User: How can a binder grip a patch that mixes acidic side chains, aromatic rings and an arginine? Charged groups are costly to pull out of water, while rings favor cover. My target is a YbjN domain-containing protein, and the binder is a 74-residue helical minibinder.

Target: MSIDPSSLPRSTFVPAAPVVKPSADLINQVLDELQVNHFTDEEGDICAPWDGFRVYFMLRGDKQEIFTVRMFLDRAFDPADRPRMLELLDEWHRQFFWPKVYTHEHEEQLRLIGEAQLDCEPGINRELFVFTTRAWISTCISFANWITEQYGPEDKPATDGEA

Starting binder: SSIDRIIEMLEKLIEKANENDRGMYRLLIEKLEKAENKDDLEKILKIVQQVEKNSEHKEELEEIIREIEEILRQ

Predicted structure:
């Protein structure tokens, strides 16, 4: 027998402050306010690229309720490095709240993907949304810097640099 | 090639861009280097048009847009 996670009661309180539902328009407005350069791709996902990584801003879930920030590090690593990478990522998660970072292997390359999500089904205070977006961008930048310090600068392609 | 010329224009923009703009221009170069057909170029054009609207390098981006449009007319 397992405990049913959905057995928790729903809240009946009414929020005291105005809330908004996230939307692509809201995300674009917030990124403009934060002076973050960005574009919308053909799938409707908003991308903000930095030198060395890019961050996507997405609304996921059946109701478009899950605000998702997803970071892709441009640097690829040797798949043979995965055990070391996993230990570094464990160290990161012990020290920092966001992003969660996981590995992805594709075409003999090891890549890193960072994520943070918030369920905004009840809505979210606009100021908190701006603060959260800024914080999550900042933590993605911090991770990109931190992992670069662990491996050193990319002098050689990560896919073949182990020898 | 015409794509190589566009890449050179973007490389010049990188020399004077701030850190956020450099990321955008490097992404455009990467997409141009991987472009295999006109559909790929049309996708790139749409990105440059969005970037151009608020850029401090509007004149240079408008020239890049014209260069892409010229290729697409061929």
């Amino acid at each position: 027998m397992s405990i049913d996670p959905s057995s928790l009661p729903r809240s009946t309180f009414v929020p005291a402050a105005p809330v908004v539902k996230p939307s692509a328009d809201l995300i674009n407005q917030v990124l403009d306010e934060l002076q973050v350069n960005h574009f919308t791709d053909e799938e409707g996902d908003i991308c903000a690229p930095w030198d060395g990584f890019r961050v996507y801003f997405m609304l996921r879930g059946d109701k478009q309720e899950i605000f998702t920030v997803r970071m892709f590090l441009d640097r690829a690593f040797d798949p043979a490095d995965r055990p070391r990478m996993l230990e570094l990522l464990d160290e990161w998660h012990r020290q920092f709240f966001w992003p969660k970072v996981y590995t992805h292997e594709h075409e003999e390359q090891l890549r890193l993907i960072g994520e943070a999500q918030l369920d905004c089904e009840p809505g979210i205070n606009r100021e908190l949304f701006v603060f959260t977006t800024r914080a999550w961008i900042s933590t993605c930048i911090s991770f990109a810097n931190w992992i670069t310090e662990q491996y050193g600068p990319e002098d050689k392609p990560a896919t073949d640099g182990e020898a | 090639s015409s794509i190589d010329r566009i890449i050179e224009m973007l490389e010049k923009l990188i020399e004077k861009a701030n850190e956020n703009d450099r990321g955008m221009y490097r992404l455009l170069i990467e997409k141009l280097e991987k472009a295999e057909n006109k559909d790929d170029l049309e996708k790139i054009l749409k990105i440059v048009q969005q970037v151009e609207k608020n850029s401090e390098h509007k004149e240079e981006l408008e020239e890049i847009i014209r260069e892409i449009e010229e290729i697409l007319r061929q």

Model: Binder helices 2 and 3 supply both kinds of chemistry. M24, L27, I47 and Q50 surround target F39, on a strand, while R26, E30 and K43 form salt bridges with target D51, R54 and E42, respectively. All structures and binding changes here are computed, not measured.

User: Is predicted binding enhanced by mutating the binder from N to E at position 20, G to E at 23 and E to L at 30?

Model: No, it is greatly diminished, with no reliable pose predicted. L30 cannot keep the salt bridge to target R54, and E23 may repel target D51, though this round cannot separate the causes.

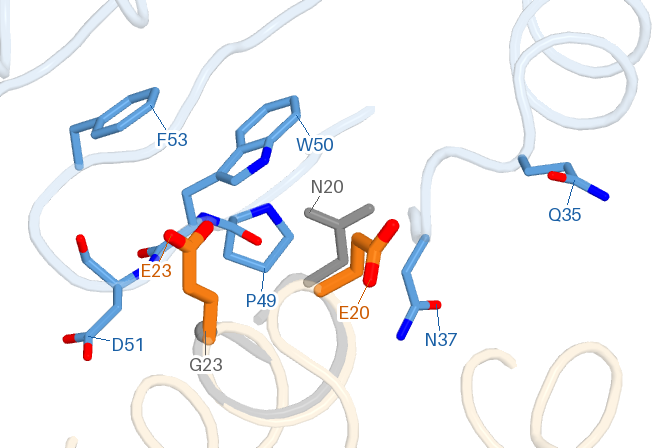
G to E at 23 and N to E at 20, overlaid on the earlier pose near target W50 and D51 (old side chains gray, new orange, target blue). Each close-up shows one of several predicted models, with close polar atoms joined by dashes; the discussion ignores those that don't recur across predictions.

User: Do L to F at position 27 and Q to T at 50 make a better binder?

Model: No, a far poorer one is predicted, with no dependable placement. Phenylalanine may crowd target F39, or threonine may fall short of the target T40 backbone, which Q50 hydrogen-bonds.

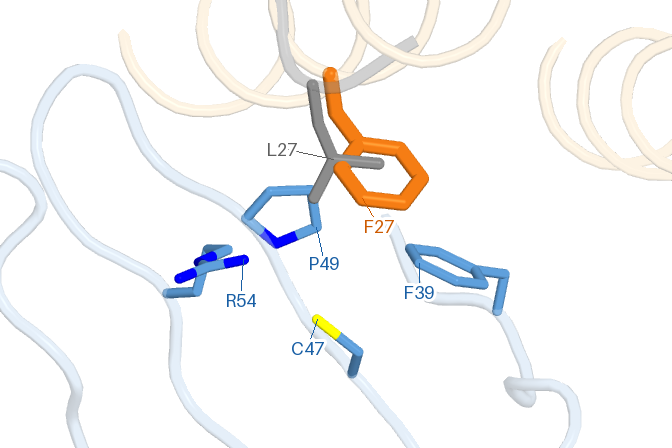
L to F at 27, with target F39, P49 and R54.

User: Are E to S at position 19 and N to Q at 20 expected to enhance or reduce affinity?

Model: They are expected to enhance it, making this the parent sequence for further mutations. Where E19 only grazes target D51, S19 hydrogen-bonds to its backbone. Q20 stays against target W50, trading a hydrogen bond there for one to the target N37 backbone. These backbone bonds plausibly anchor helix 2.

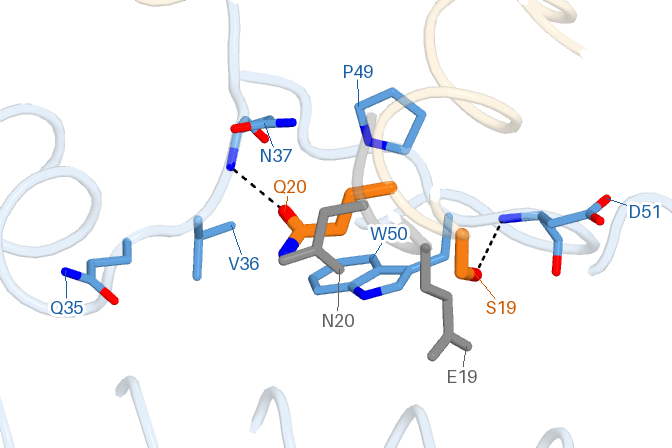
N to Q at 20 and E to S at 19, with target N37, W50 and D51.

User: Do R to K at position 26 and L to V at 27 weaken or strengthen binding?

Model: They strengthen predicted binding and are kept. K26 preserves the salt bridge to target D51, and V27 retains target F39 while exchanging target R54 for P49. Binder K31 gains a salt bridge to target E42, which may contribute.

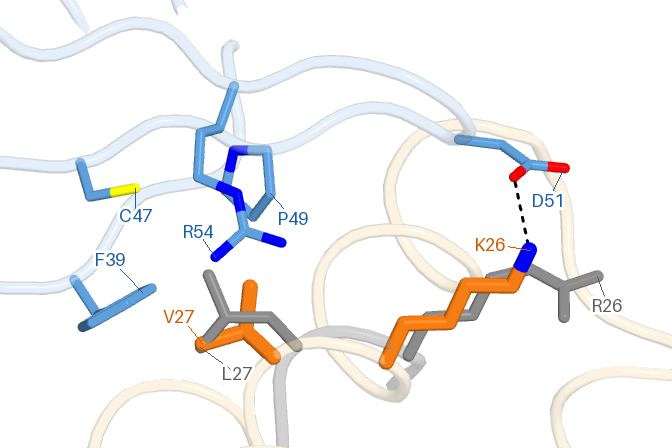
L to V at 27 and R to K at 26, with target F39, P49 and D51.

User: Tell me if I to A at position 14, R to K at 22 and E to R at 42 compromise binding.

Model: No, modelled binding is intact but no better, so the parent sequence stays. Binder positions 14 and 42 make no lasting target contact, and K22 pairs with target D51 as arginine does.

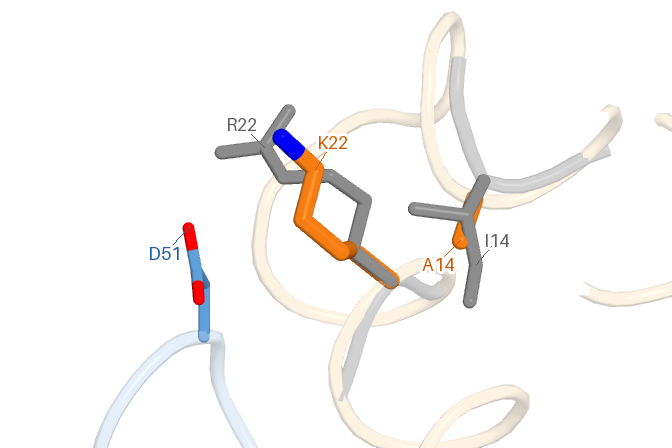
R to K at 22 and I to A at 14, with target D51.

User: Are Q to Y at position 20, D to E at 21 and I to R at 47 tolerated?

Model: No, much predicted affinity is lost, and the pose is uncertain. The hydrogen bonds from Q20 and D21 to target N37 are at risk, and arginine may cover target F39 poorly.

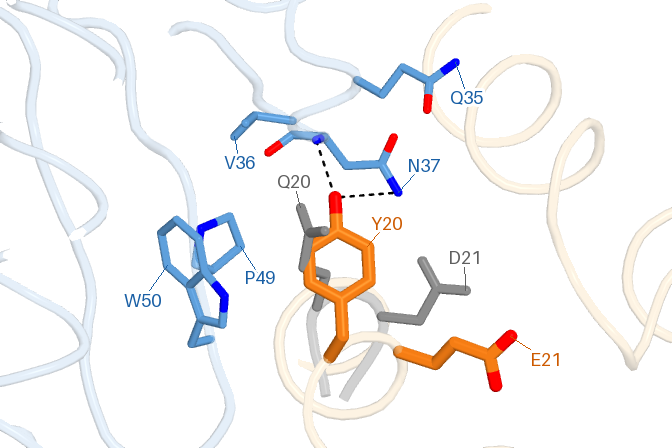
Q to Y at 20 and D to E at 21, with target N37 and W50.

User: Is binding enhanced by M to A at position 24, N to K at 54 and E to A at 70?

Model: Yes, it is predicted to be enhanced, and all three carry forward. Whereas N54 only brushes target N37, K54 rests against it and forms a salt bridge with target D32. That may outweigh losing M24's broad packing and D21's hydrogen bond. Position 70 lies outside the interface.

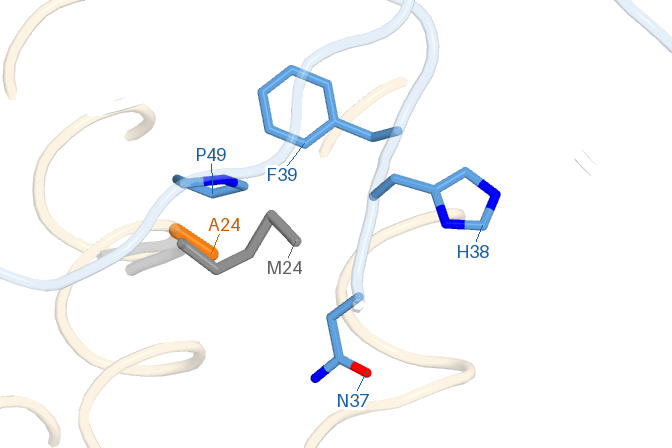
M to A at 24, with target N37, H38, F39 and P49.

User: Do S to K at position 19 and Q to S at 20 give a better binder?

Model: No, a much poorer one in the model. K19 keeps only the main-chain hydrogen bond to target D51. S20 still hydrogen-bonds to target N37 but loses the packing on target N37 and W50, suggesting that glutamine's length matters.

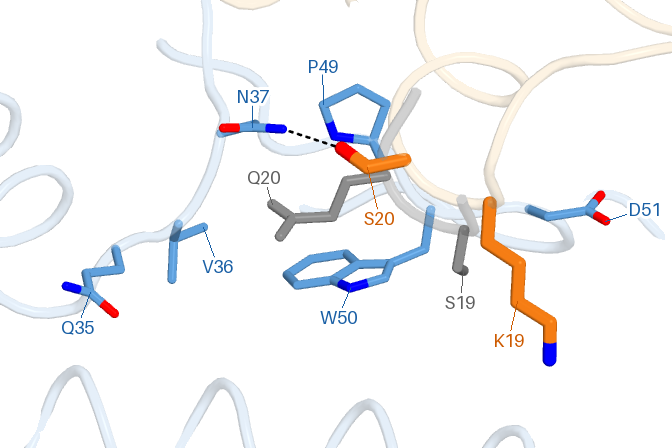
Q to S at 20 and S to K at 19, with target N37, W50 and D51.

User: Should I to V at position 6 and E to I at 67 raise or lower affinity?

Model: Neither is expected, and the parent sequence stands. Both positions lack steady target contact before and after.

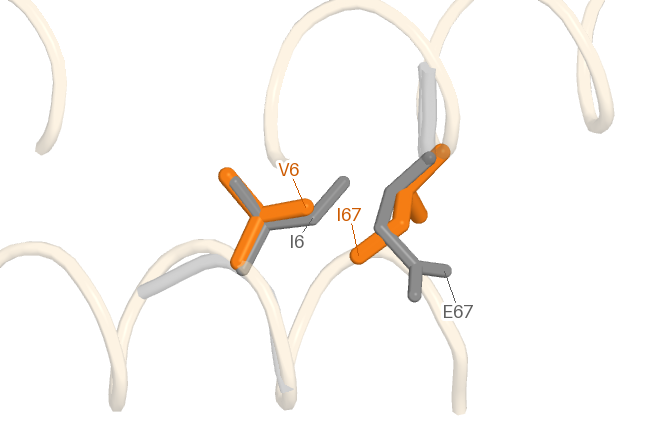
I to V at 6 and E to I at 67, with no target residue nearby.

User: Do R to E at position 22 and I to M at 47 weaken or strengthen binding?

Model: They sharply weaken computed binding. E22 replaces a salt bridge with a like charge beside target D51. M47 still touches target F39 and D41, so repulsion is the likelier cause.

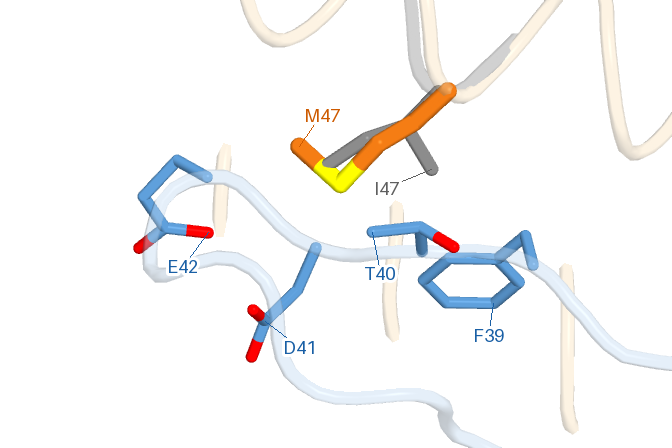
I to M at 47, with target F39 and D41.

User: Tell me if S to Y at position 19 and G to Y at 23 compromise binding.

Model: Yes, severely in the prediction, which finds no convincing pose. G23 skims the target from P49 to D51, and S19 bonds to target D51, so two added rings may crowd that stretch.

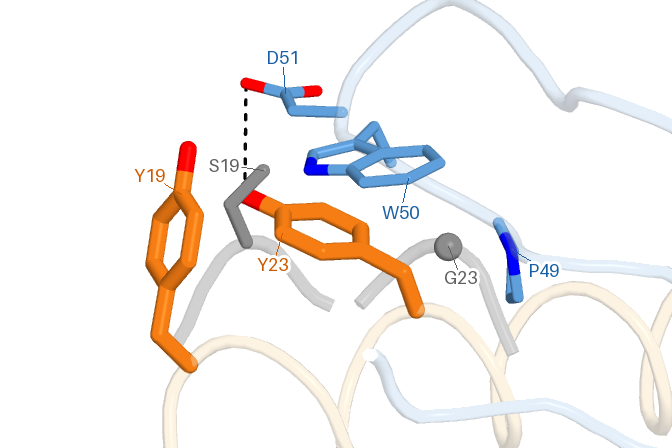
G to Y at 23 and S to Y at 19, with target P49, W50 and D51.

User: Are K to F at position 26, I to A at 47 and V to I at 51 tolerated?

Model: No, predicted affinity falls steeply, leaving no trustworthy pose. F26 cannot form a salt bridge with target D51, and A47 probably covers less of target F39, which V51 also touches.

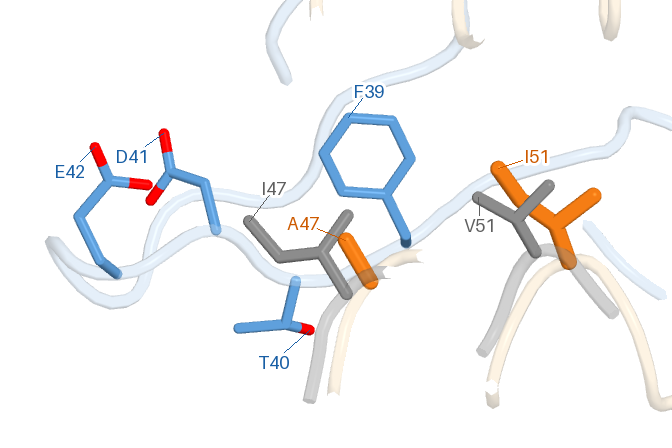
I to A at 47 and V to I at 51, overlaid on the earlier pose near target F39 and D41.

User: Is binding enhanced by R to N at position 22, G to M at 23 and Q to S at 50?

Model: No, modelled binding is greatly diminished and the placement unclear. Possible causes are lost charge pairing with target D51, added bulk near target W50, and shorter reach toward target T40.

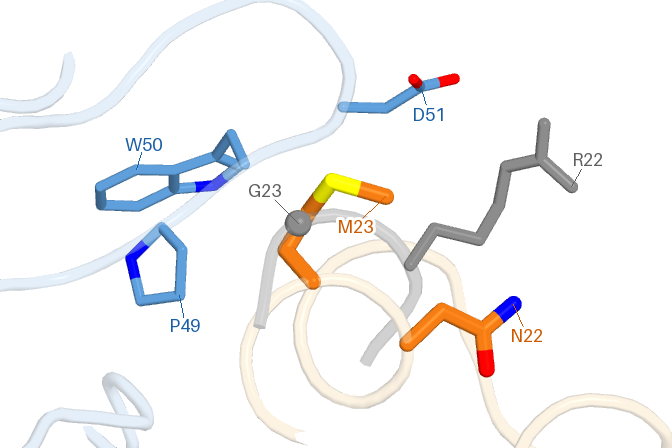
G to M at 23 and R to N at 22, with target W50 and D51.

User: Do R to K at position 22, A to V at 35 and V to I at 51 make a better binder?

Model: Yes, it is predicted to be better and becomes the parent sequence. The contacts don't show why: K22 still pairs with target D51, I51 still meets target F39, and V35 is off the interface. Isoleucine's extra carbon might improve packing.

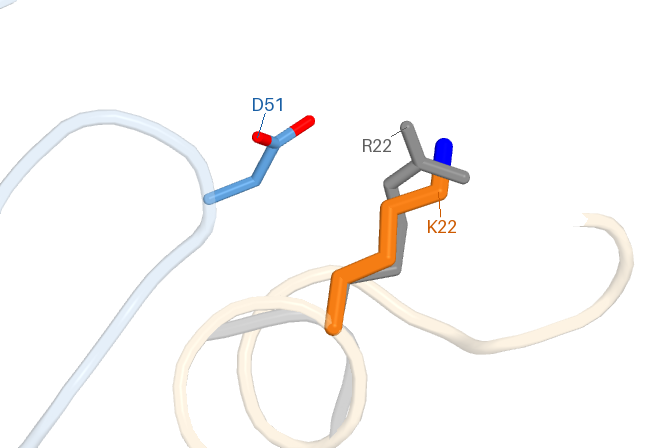
R to K at 22, with target D51.

User: Are G to Y at position 23, Q to D at 50 and K to L at 54 expected to enhance or reduce affinity?

Model: They are expected to reduce it. Y23 lies against target P49, W50 and D51, but S19's hydrogen bonds there disappear. L54 forfeits the salt bridge to target D32, and D50 loses packing against target T40. The added contacts apparently cannot compensate.

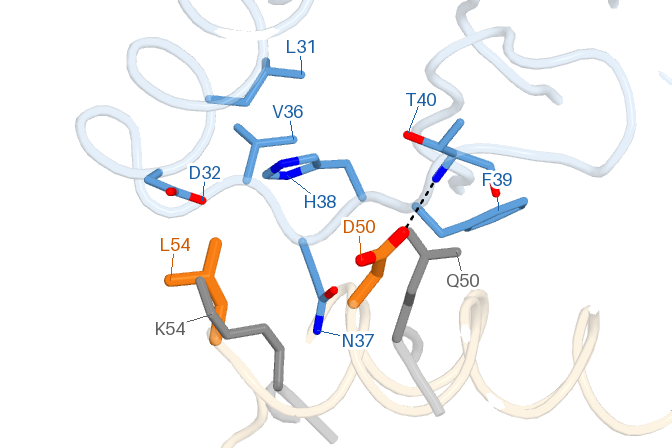
K to L at 54 and Q to D at 50, with target D32, N37, F39 and T40.

User: Do K to L at position 31 and I to S at 47 weaken or strengthen binding?

Model: They greatly weaken predicted binding. L31 touches target F39 instead of pairing with target E42, S47 loses target D41, and Q50 loses its target F39 packing and T40 hydrogen bond. Helix 3 may be less well seated.

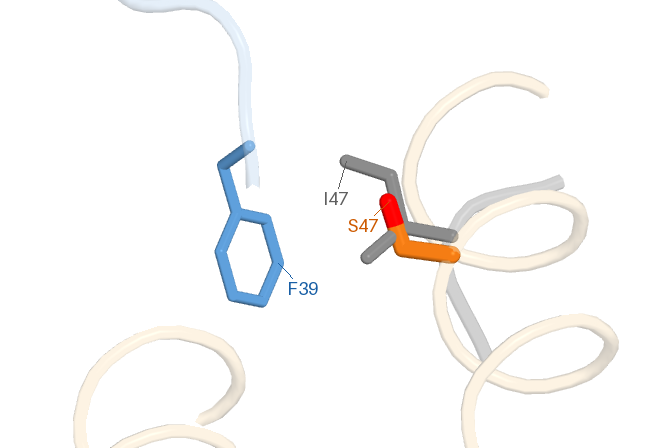
I to S at 47 near target F39, with the old binder overlaid on the new pose.

User: Tell me if S to E at position 19, V to Y at 27 and K to Q at 54 compromise binding.

Model: No, computed binding is about the same, so the parent sequence remains. E19 puts a like charge near target D51 and Q54 gives up target D32. Y27's added contact with target R54 and Q54's hydrogen bond to the target H38 backbone may offset this.

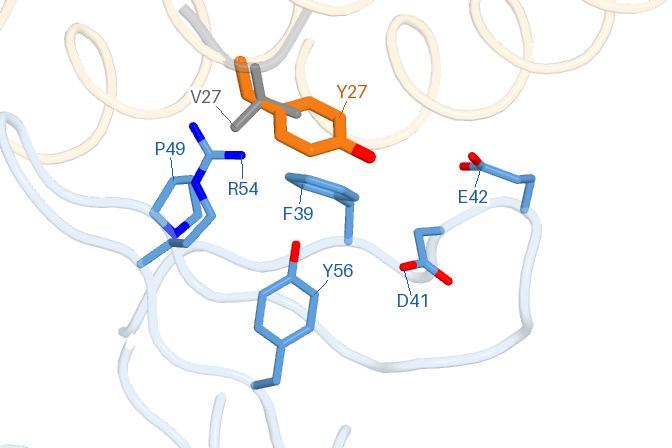
V to Y at 27, with target F39 and R54.

User: Are S to F at position 19, E to D at 30 and I to A at 51 tolerated?

Model: No, a large affinity loss is predicted, with no settled pose. F19 may crowd target D51, D30 may not reach target R54, and A51 offers target F39 little surface.

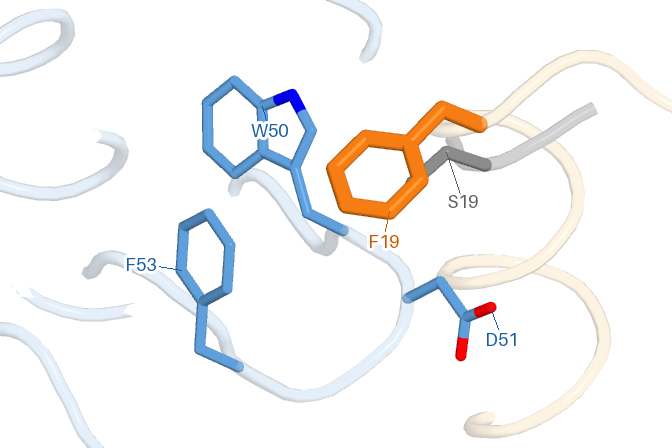
S to F at 19, with target W50, D51 and F53.

User: Is binding enhanced by G to I at position 23 and I to M at 51?

Model: No, it is heavily diminished in the model, and no credible pose emerges. Branched I23 may clash near target W50, while flexible M51 may fit target F39 less snugly.

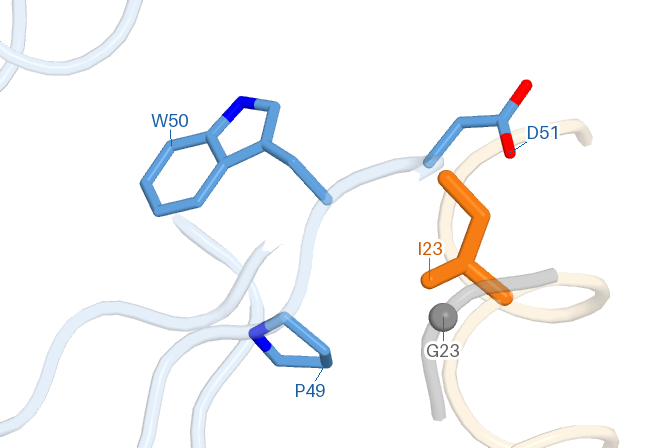
G to I at 23, with target P49, W50 and D51.

User: Which design is best overall?

Model: The parent sequence from round 14, which accumulates the mutations of rounds 3, 4, 7 and 14, is predicted to bind far better than the start.

Final binder: SSIDRIIEMLEKLIEKANSQDKGAYKVLIEKLEKVENKDDLEKILKIVQQIEKKSEHKEELEEIIREIEAILRQ

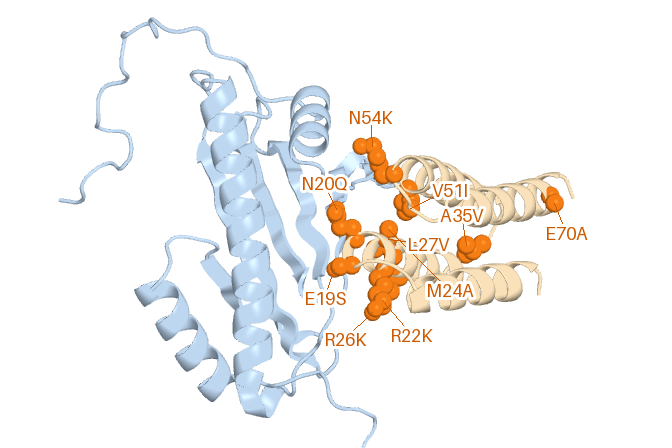
The final complex, with target pale blue, binder pale orange and mutated side chains as orange spheres.

User: What does this target want from a binder?

Model: The predictions favor nonpolar cover for target F39, from V27, I47 and I51, surrounded by complementary charges: K22 and K26 for target D51, K31 for target E42, K54 for target D32, and E30 for target R54. They also favor hydrogen bonds to the target backbone, from small S19 and the longer Q20 and Q50.

They disfavor an acid at binder position 22, shorter side chains at 47 and 50, and replacing G23, which fares worse in every variant tried. Since every round combines mutations, these single-position preferences remain inferences.